An exposed β-strand poses an awkward problem in recognition: its backbone offers hydrogen bonds, but the charged and polar side chains around it are already well served by water. Such was the site on this target, a pyridoxamine 5'-phosphate oxidase N-terminal domain-containing protein from Methanocorpusculaceae, and it was approached with a 91-residue minibinder. Every structure and every effect on binding described here was computed, not measured.

Target sequence: MALLTAELKEQIAKVGVCHLVTASKNGVPNAAPMGAIWVMDNDTIWIANNFMNKTMANIKENPKVSLLVWSRDIGNCFQMKGTAAVESGTADHKKMKELLDAKKPGLPGKELVKITVKEIFTCIPGPDAGKKL

Starting binder: SQIVTSGGIKFEVSARKDDWDDEPLYIASAKALDPEYDNSVMVVLDEDEKNDKTYNFDFSYKLDPDGEPKEATITIKLADDGESLEISFKN

This is the structural model for those sequences.
Amino acid sequence: MALLTAELKEQIAKVGVCHLVTASKNGVPNAAPMGAIWVMDNDTIWIANNFMNKTMANIKENPKVSLLVWSRDIGNCFQMKGTAAVESGTADHKKMKELLDAKKPGLPGKELVKITVKEIFTCIPGPDAGKKL
Amino acid sequence: SQIVTSGGIKFEVSARKDDWDDEPLYIASAKALDPEYDNSVMVVLDEDEKNDKTYNFDFSYKLDPDGEPKEATITIKLADDGESLEISFKN
Repeated sequence: MALLTAELKEQIAKVGVCHLVTASKNGVPNAAPMGAIWVMDNDTIWIANNFMNKTMANIKENPKVSLLVWSRDIGNCFQMKGTAAVESGTADHKKMKELLDAKKPGLPGKELVKITVKEIFTCIPGPDAGKKL
Repeated sequence: SQIVTSGGIKFEVSARKDDWDDEPLYIASAKALDPEYDNSVMVVLDEDEKNDKTYNFDFSYKLDPDGEPKEATITIKLADDGESLEISFKN
């Protein structure tokens, strides 16, 4: 069963910027907006590391991540939880740099952050708040 | 960590198990030691399957800046004991 339905993929593309949440191994949280983001598969999201600092430091010591998708324009709010891999010099990193250059030339694309989505939860206020999808 | 050589390039390879909650995570990393090569990976190996978990990462690199690129594969495998990682290189 596909975690990222066609509707959710469309909503991620429409918001344009999602918030990536990470934590140190001691649990210190960090949240940062991510505009260089692509849905690659039914459970795979790519993010370009252009200017990550605390986010990348957290991922390298604690690969558990959350990605928040919210906008008034999509009429929805959900969060995806999963794990992050980091790649440099791989075929997928090169492919991501091509996507990044097509979107906005001149960004560094230092590494590929590859998120495997494990769970999705609704964040819409109401009786179903926090329900797993 | 250990150092392995593939195609004349040295990689520092490491692995760890994060088990501070109910489901352990197995994390493996490889990084080229020569600063002219920007080749690295950090990956979480999923342990929810009962079969041998083998992950392959393909690199493209040049030994000579003007030469043809070469390919190498880093293979990361969860050992049969479920507690350790086996890491190898193949060109």

At the outset, the binder's fourth strand paired with the target's, S40 bonding to target S88 and M42 to target V86. Binder R16, W20, L25 and I27 met the target's K60–K64 stretch, while binder D21 and D46 formed salt bridges with target K64 and K118. Each mutant was built on the current lead, initially this design.

## L25R/D38S/F59E

The L25R/D38S/F59E mutant was dropped, as it was predicted to bind worse. Binder L25 had rested on target P63 and K64, D38 had bonded to target S88 and G89, and F59 had covered target G89 and T90. Replacing two hydrophobic groups with charges may have been costly, but no reliable pose emerged to apportion blame.

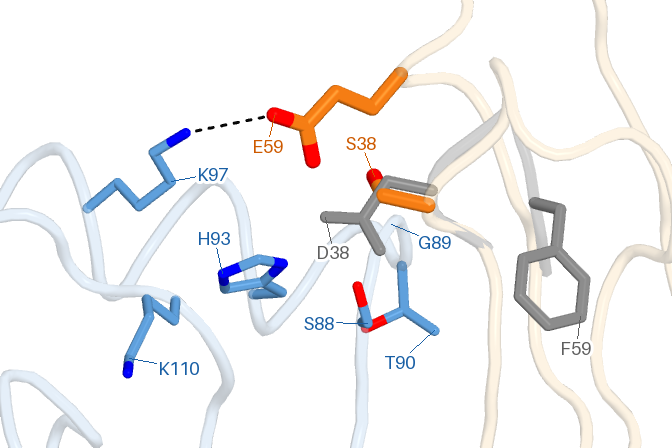
D38S and F59E near target S88, G89 and T90, with old side chains gray, new ones orange and target residues blue. Each close-up shows one of several predicted models, with close polar atoms joined by dashes; the discussion ignores those that don't recur across predictions.

## R16K

R16K was expected to fall behind the current lead. In the binder's second strand, arginine had lain against target E61 and hydrogen-bonded to the backbone of target K60 and E61. Lysine lost these contacts and brought its charge near target K25. The site probably suited the broad, multi-donor guanidinium group better than a simple amine.

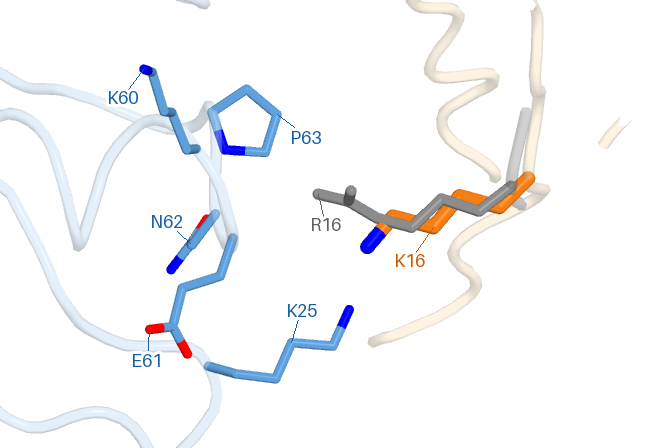
R16K with target K25, K60 and E61.

## S60K

S60K was a neutral change for predicted binding and was not kept. This fifth-strand binder position only grazed target G89, and lysine added just a glancing approach to target K94, presumably leaving its charge in water.

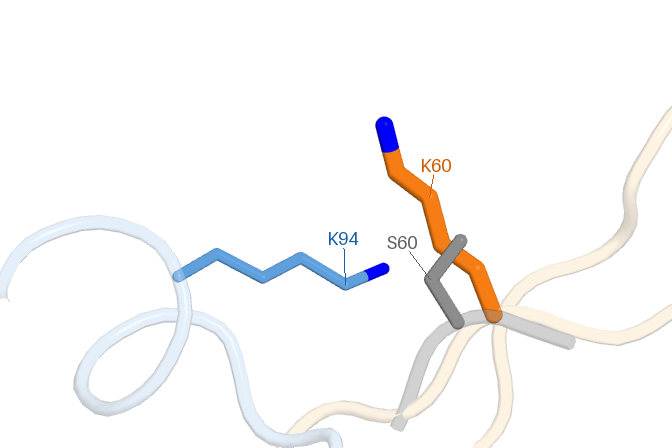
S60K beside target K94.

## L25K/I27K/D38E

For L25K/I27K/D38E, predicted binding strength shrank sharply, and the complex could not be modelled with confidence. Binder L25 and I27 had both lain against target P63. Lysines would cover a proline ring poorly and might repel target K64, although lengthening the acid that bonded to target S88 could also have contributed.

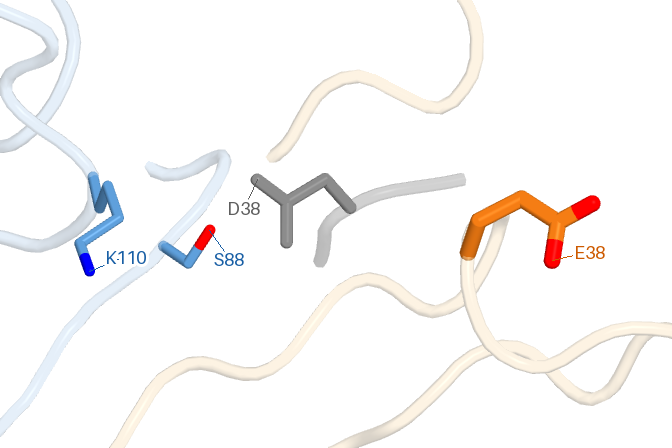
D38E near target S88 and K110, with the mutant superimposed on the earlier pose.

## L25Q

The L25Q mutant brought no predicted gain or loss and was set aside. Glutamine, in the binder's third strand, kept the contact with target K64 but gave up P63, while binder V41 settled against target E87. This position evidently could accept a neutral polar group.

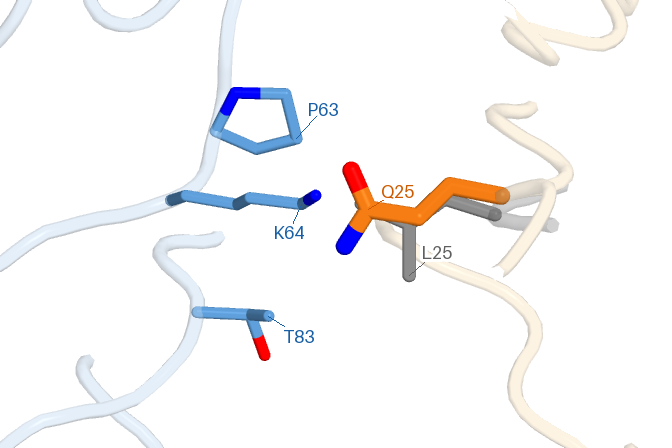
L25Q with target P63, K64 and T83.

## L25F/D46Y/D58Y

L25F/D46Y/D58Y was computed to trail the current lead and gave no trustworthy pose. It enlarged the binder side chain over target P63 and K64, removed the acid paired with target K118, and placed a ring at position 58, which had only skimmed target G89–A91. Either the added bulk or the lost salt bridge might have been responsible.

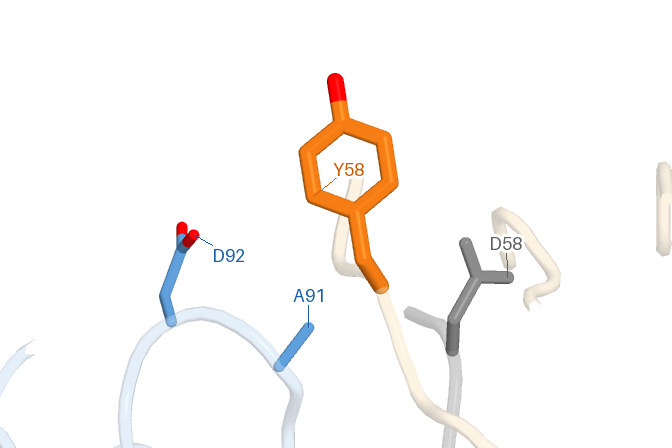
D58Y near target A91 and D92.

## D19M

D19M improved predicted binding, and this mutant became the current lead. Binder D19, in the second strand, had made no lasting contact, and methionine merely brushed target K64. Its neighbors changed more: binder D18 replaced D21 as the salt-bridge partner of target K64, and binder W20 moved from target N62 onto K64 and K81. Removing one charge from an acidic stretch probably let that segment settle differently.

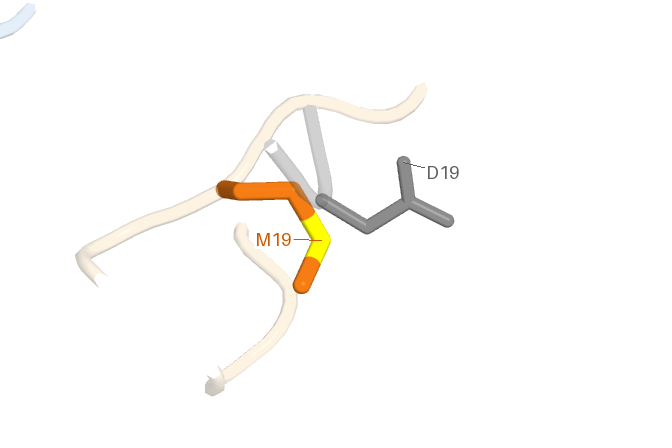
D19M, with the old binder superimposed on the new pose and no target residue near enough to draw.

## E47D

With E47D, predicted binding weakened. Neither acid at this binder loop position held on to the target. Yet binder D18 lost target K64 and binder W20 left target K81 and G82, apparently outweighing the contacts gained by binder L25 and V43 with target P63 and A85. How the shorter side chain caused this was unclear.

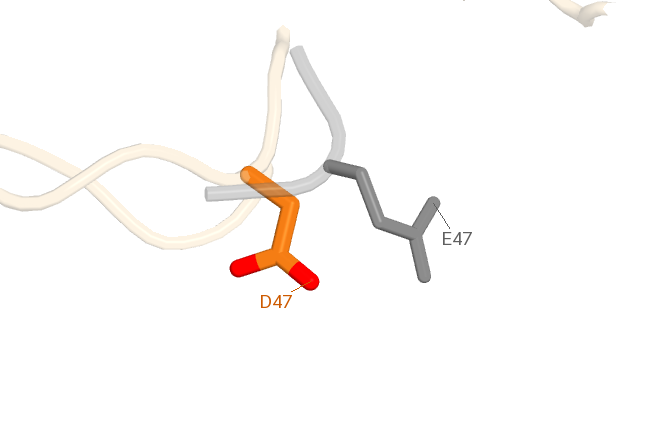
E47D, with no target residue near enough to draw.

## D38S

The D38S mutant, now on its own, was predicted to bind about as well as the current lead and was not retained. This binder loop residue lost its side-chain bond to target S88 and its backbone bond to G89, but its backbone still held S88. Binder N39 picked up a bond to target G89, perhaps compensating. The carboxylate thus appeared dispensable.

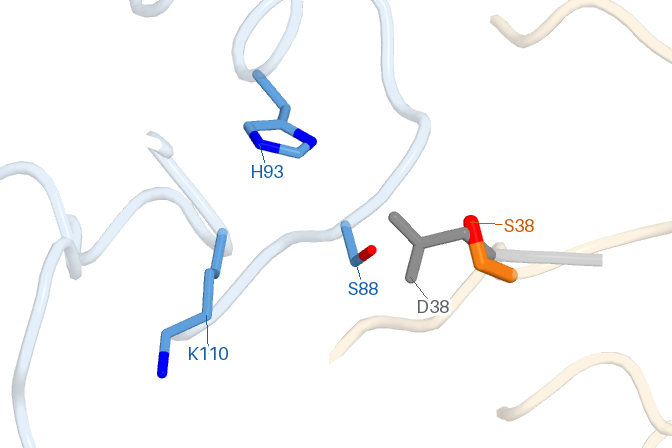
D38S with target S88, H93 and K110.

## V41G

V41G was expected to finish level with the current lead, which stayed in place. Valine, in the binder's pairing strand, had only lightly touched target V86, E87 and T90, and glycine still skimmed the first two. Binder N39 again bonded to target G89. The side chain seemed to contribute little.

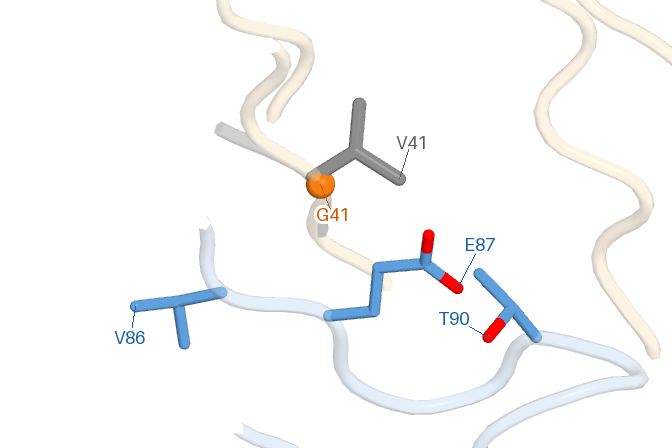
V41G opposite target V86, E87 and T90.

## L25A/I27L/S40E

L25A/I27L/S40E was a large setback for predicted binding and left the pose uncertain. Binder L25 had by now been lying on target T83, I27 on P63, and S40 had paired with the backbone of target S88. The mutations trimmed one hydrophobic contact, reshaped another and put a charge on the pairing strand, effects that could not be separated.

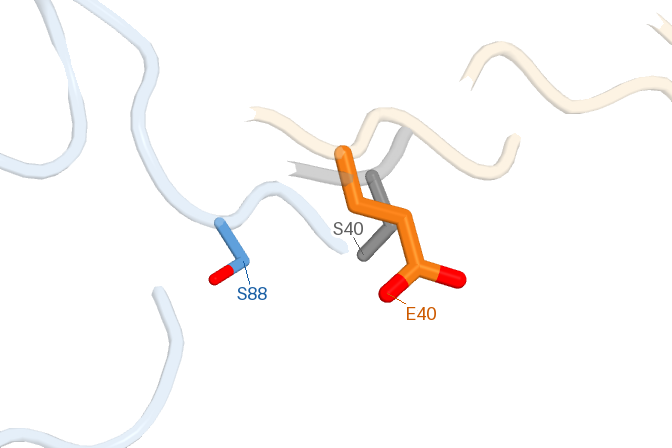
S40E beside target S88.

## D46T

For D46T, modelled binding strength fell. Threonine could not replace the salt bridge from this binder loop to target K118, and hardly reached that lysine. Binder W20 also shifted from target K81 and G82 toward K25 and N62, and binder E23 replaced D18 at target K64. The acid may have held this end of the interface in register.

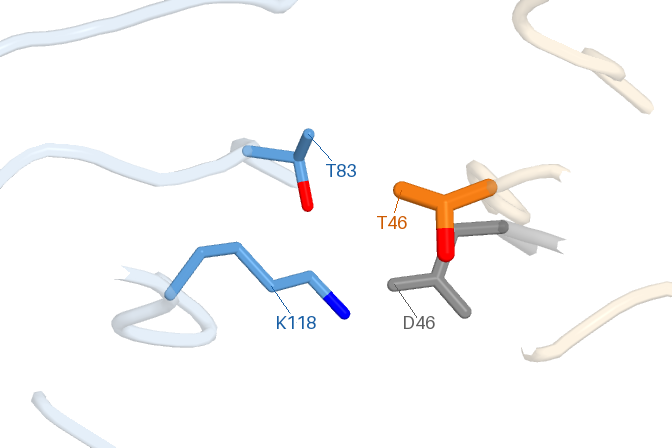
D46T with target T83 and K118.

## D58L

The D58L mutant was discarded for weaker predicted binding. Locally it gained: where aspartate had only skimmed the target, leucine in the binder's fifth strand lay against target A91 and formed a backbone hydrogen bond with it. However, binder D18 lost target K64, and binder W20 slid from target K81 and G82 toward N62. The peripheral gain seemed not to repay those losses.

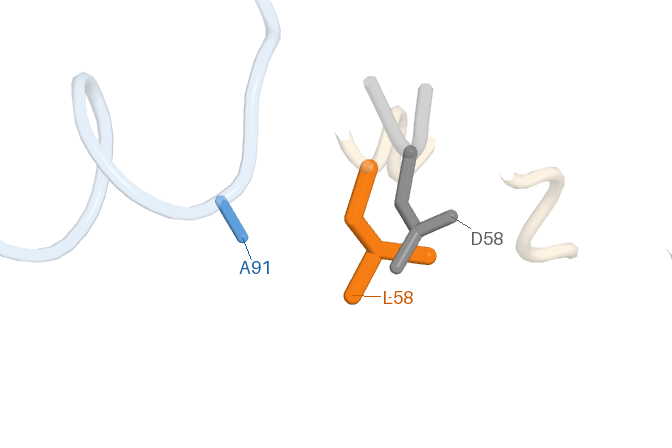
D58L beside target A91.

## I27V/A30V/E47D

I27V/A30V/E47D came out ahead in the predictions and became the current lead. Binder V27 still lay on target P63, positions 30 and 47 made no lasting target contact, and binder S60 gained a hydrogen bond to target K94. Valine favors β-structure and may have steadied the third strand. Since E47D alone had been unfavorable, the benefit probably involved one or both valines, but neither was tested separately.

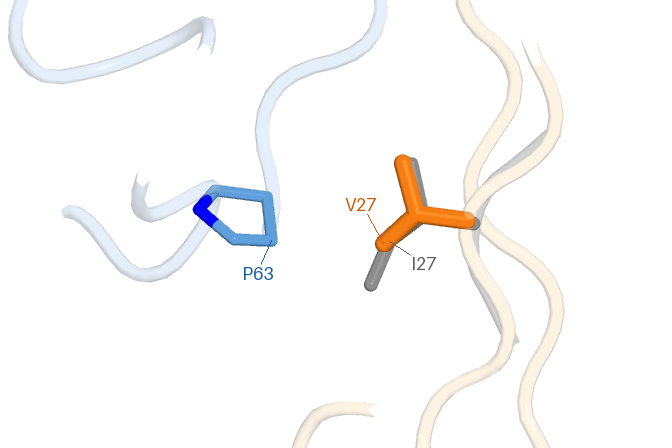
I27V against target P63.

## S6A

S6A left predicted binding essentially unchanged and was not adopted. Neither serine nor alanine engaged the target from the binder's first strand, so the hydroxyl had no interface role to lose.

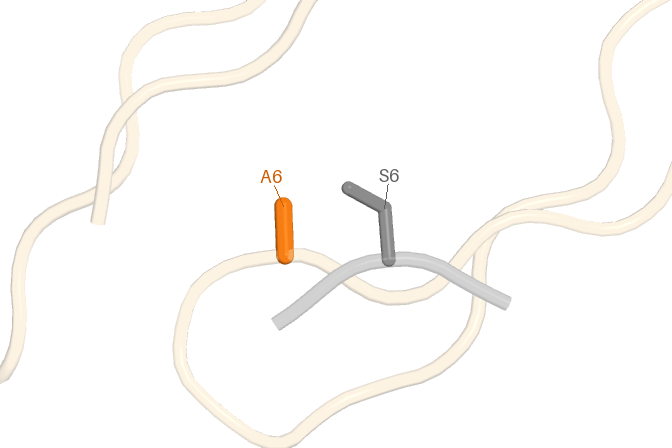
S6A, with no target residue near enough to draw.

## V41K

With V41K, predicted binding strength dropped steeply. Lysine preserved the binder's contact with target E87 and even added a salt bridge to it, while the bonds from binder D58 and S60 to target A91 and K94 disappeared. Glycine had been tolerated here, so the likelier problem was fitting a long, charged side chain beside the paired strands.

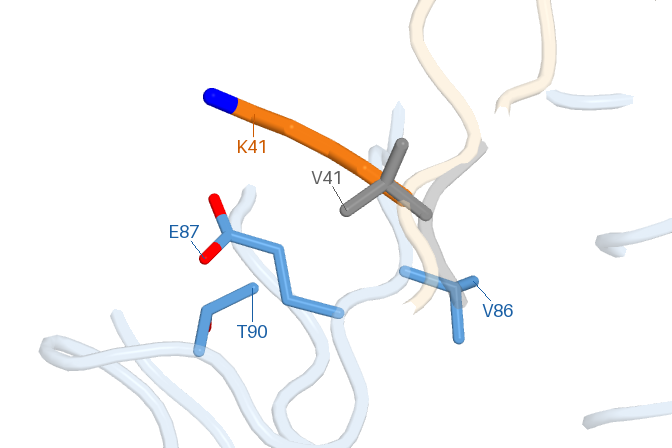
V41K with target V86, E87 and T90.

## F11Y

The F11Y mutant was kept as the current lead, being predicted to bind better. Neither ring, in the binder's second strand, made steady contact with the target, and the contacts did not explain the gain. Binder D58 and S60 again lost their bonds to target A91 and K94, suggesting that those losses alone had not caused the V41K result.

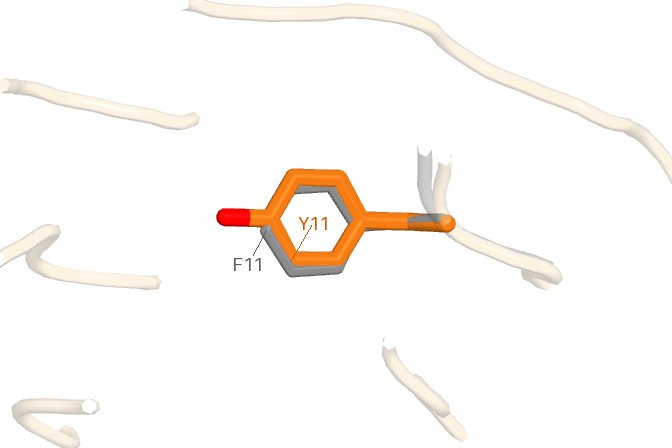
F11Y, with no target residue near enough to draw.

## W20Y

W20Y was predicted to fall far behind the current lead. Binder W20 had spread across target K64, K81, G82, T83, K118 and E119. Tyrosine kept only K64 of these and turned to hydrogen-bond with target N62. The salt bridge from binder D18 to target K64 was lost, and binder Y55 displaced F57 at target E87. The smaller ring probably could not cover the patch that the indole had spanned.

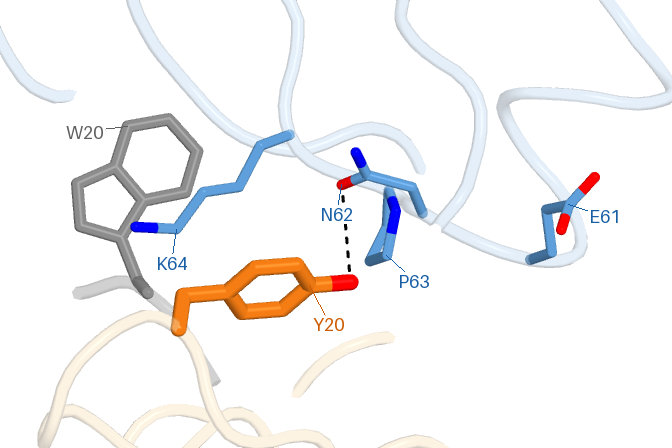
W20Y near target N62, P63 and K64, with the old binder superimposed on the new pose.

## W20L/M42A/D58S

W20L/M42A/D58S severely impaired predicted binding, and no dependable pose was found. It removed the binder's indole, truncated the methionine that had lain on target I59, K60 and V86, and altered a marginal contact near target G89 and T90. Lost hydrophobic coverage was a plausible cause, though no single mutation could be blamed.

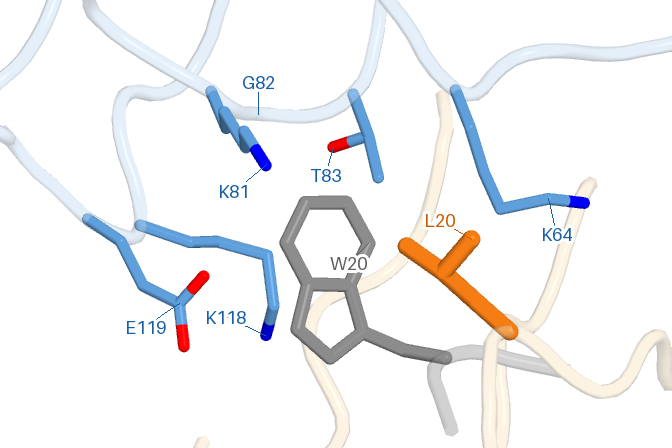
W20L near target K64, K81, T83 and K118, with the mutant superimposed on the earlier pose.

## What the site favored

The best design carried F11Y/D19M/I27V/A30V/E47D. It was predicted to bind far better than the starting binder, with a confidently modelled interface.

Final binder: SQIVTSGGIKYEVSARKDMWDDEPLYVASVKALDPEYDNSVMVVLDDDEKNDKTYNFDFSYKLDPDGEPKEATITIKLADDGESLEISFKN

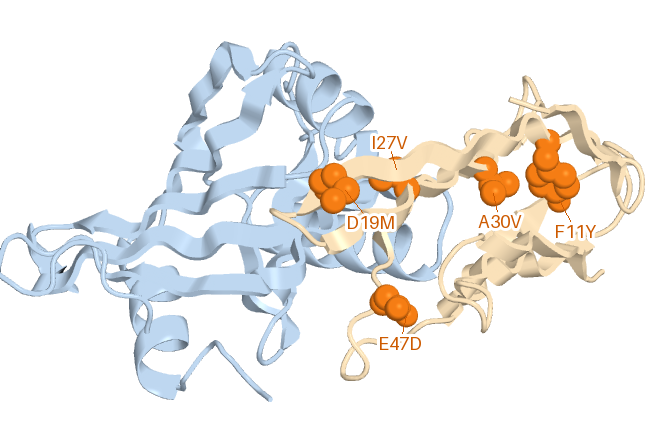
The final complex, with the target pale blue, the binder pale orange and side chains that differ from the start shown as orange spheres.

The predictions favored a paired strand anchored by well-matched side chains. Binder S40 and M42 bonded to the backbone of target S88 and V86. Nonpolar groups lay alongside, with binder M42 on target I59, K60 and V86, V44 on P63 and T83, and F57 on E87 and T90, although none was tested singly.

The clearest preferences were for tryptophan at binder position 20, spanning the patch around target K64, K81 and T83; arginine at 16, bonding to the backbone of target K60 and E61; and an acid at 46, facing target K118. Methionine was favored over aspartate at 19, and every mutant that lost the resulting bridge from binder D18 to target K64 was predicted to bind worse. Binder positions 6, 25, 38 and 60 tolerated the single substitutions tried.

The predictions argued against shrinking the ring at binder position 20, placing lysine at 16 or 41, and accepting a new peripheral contact at the cost of the tryptophan's seat.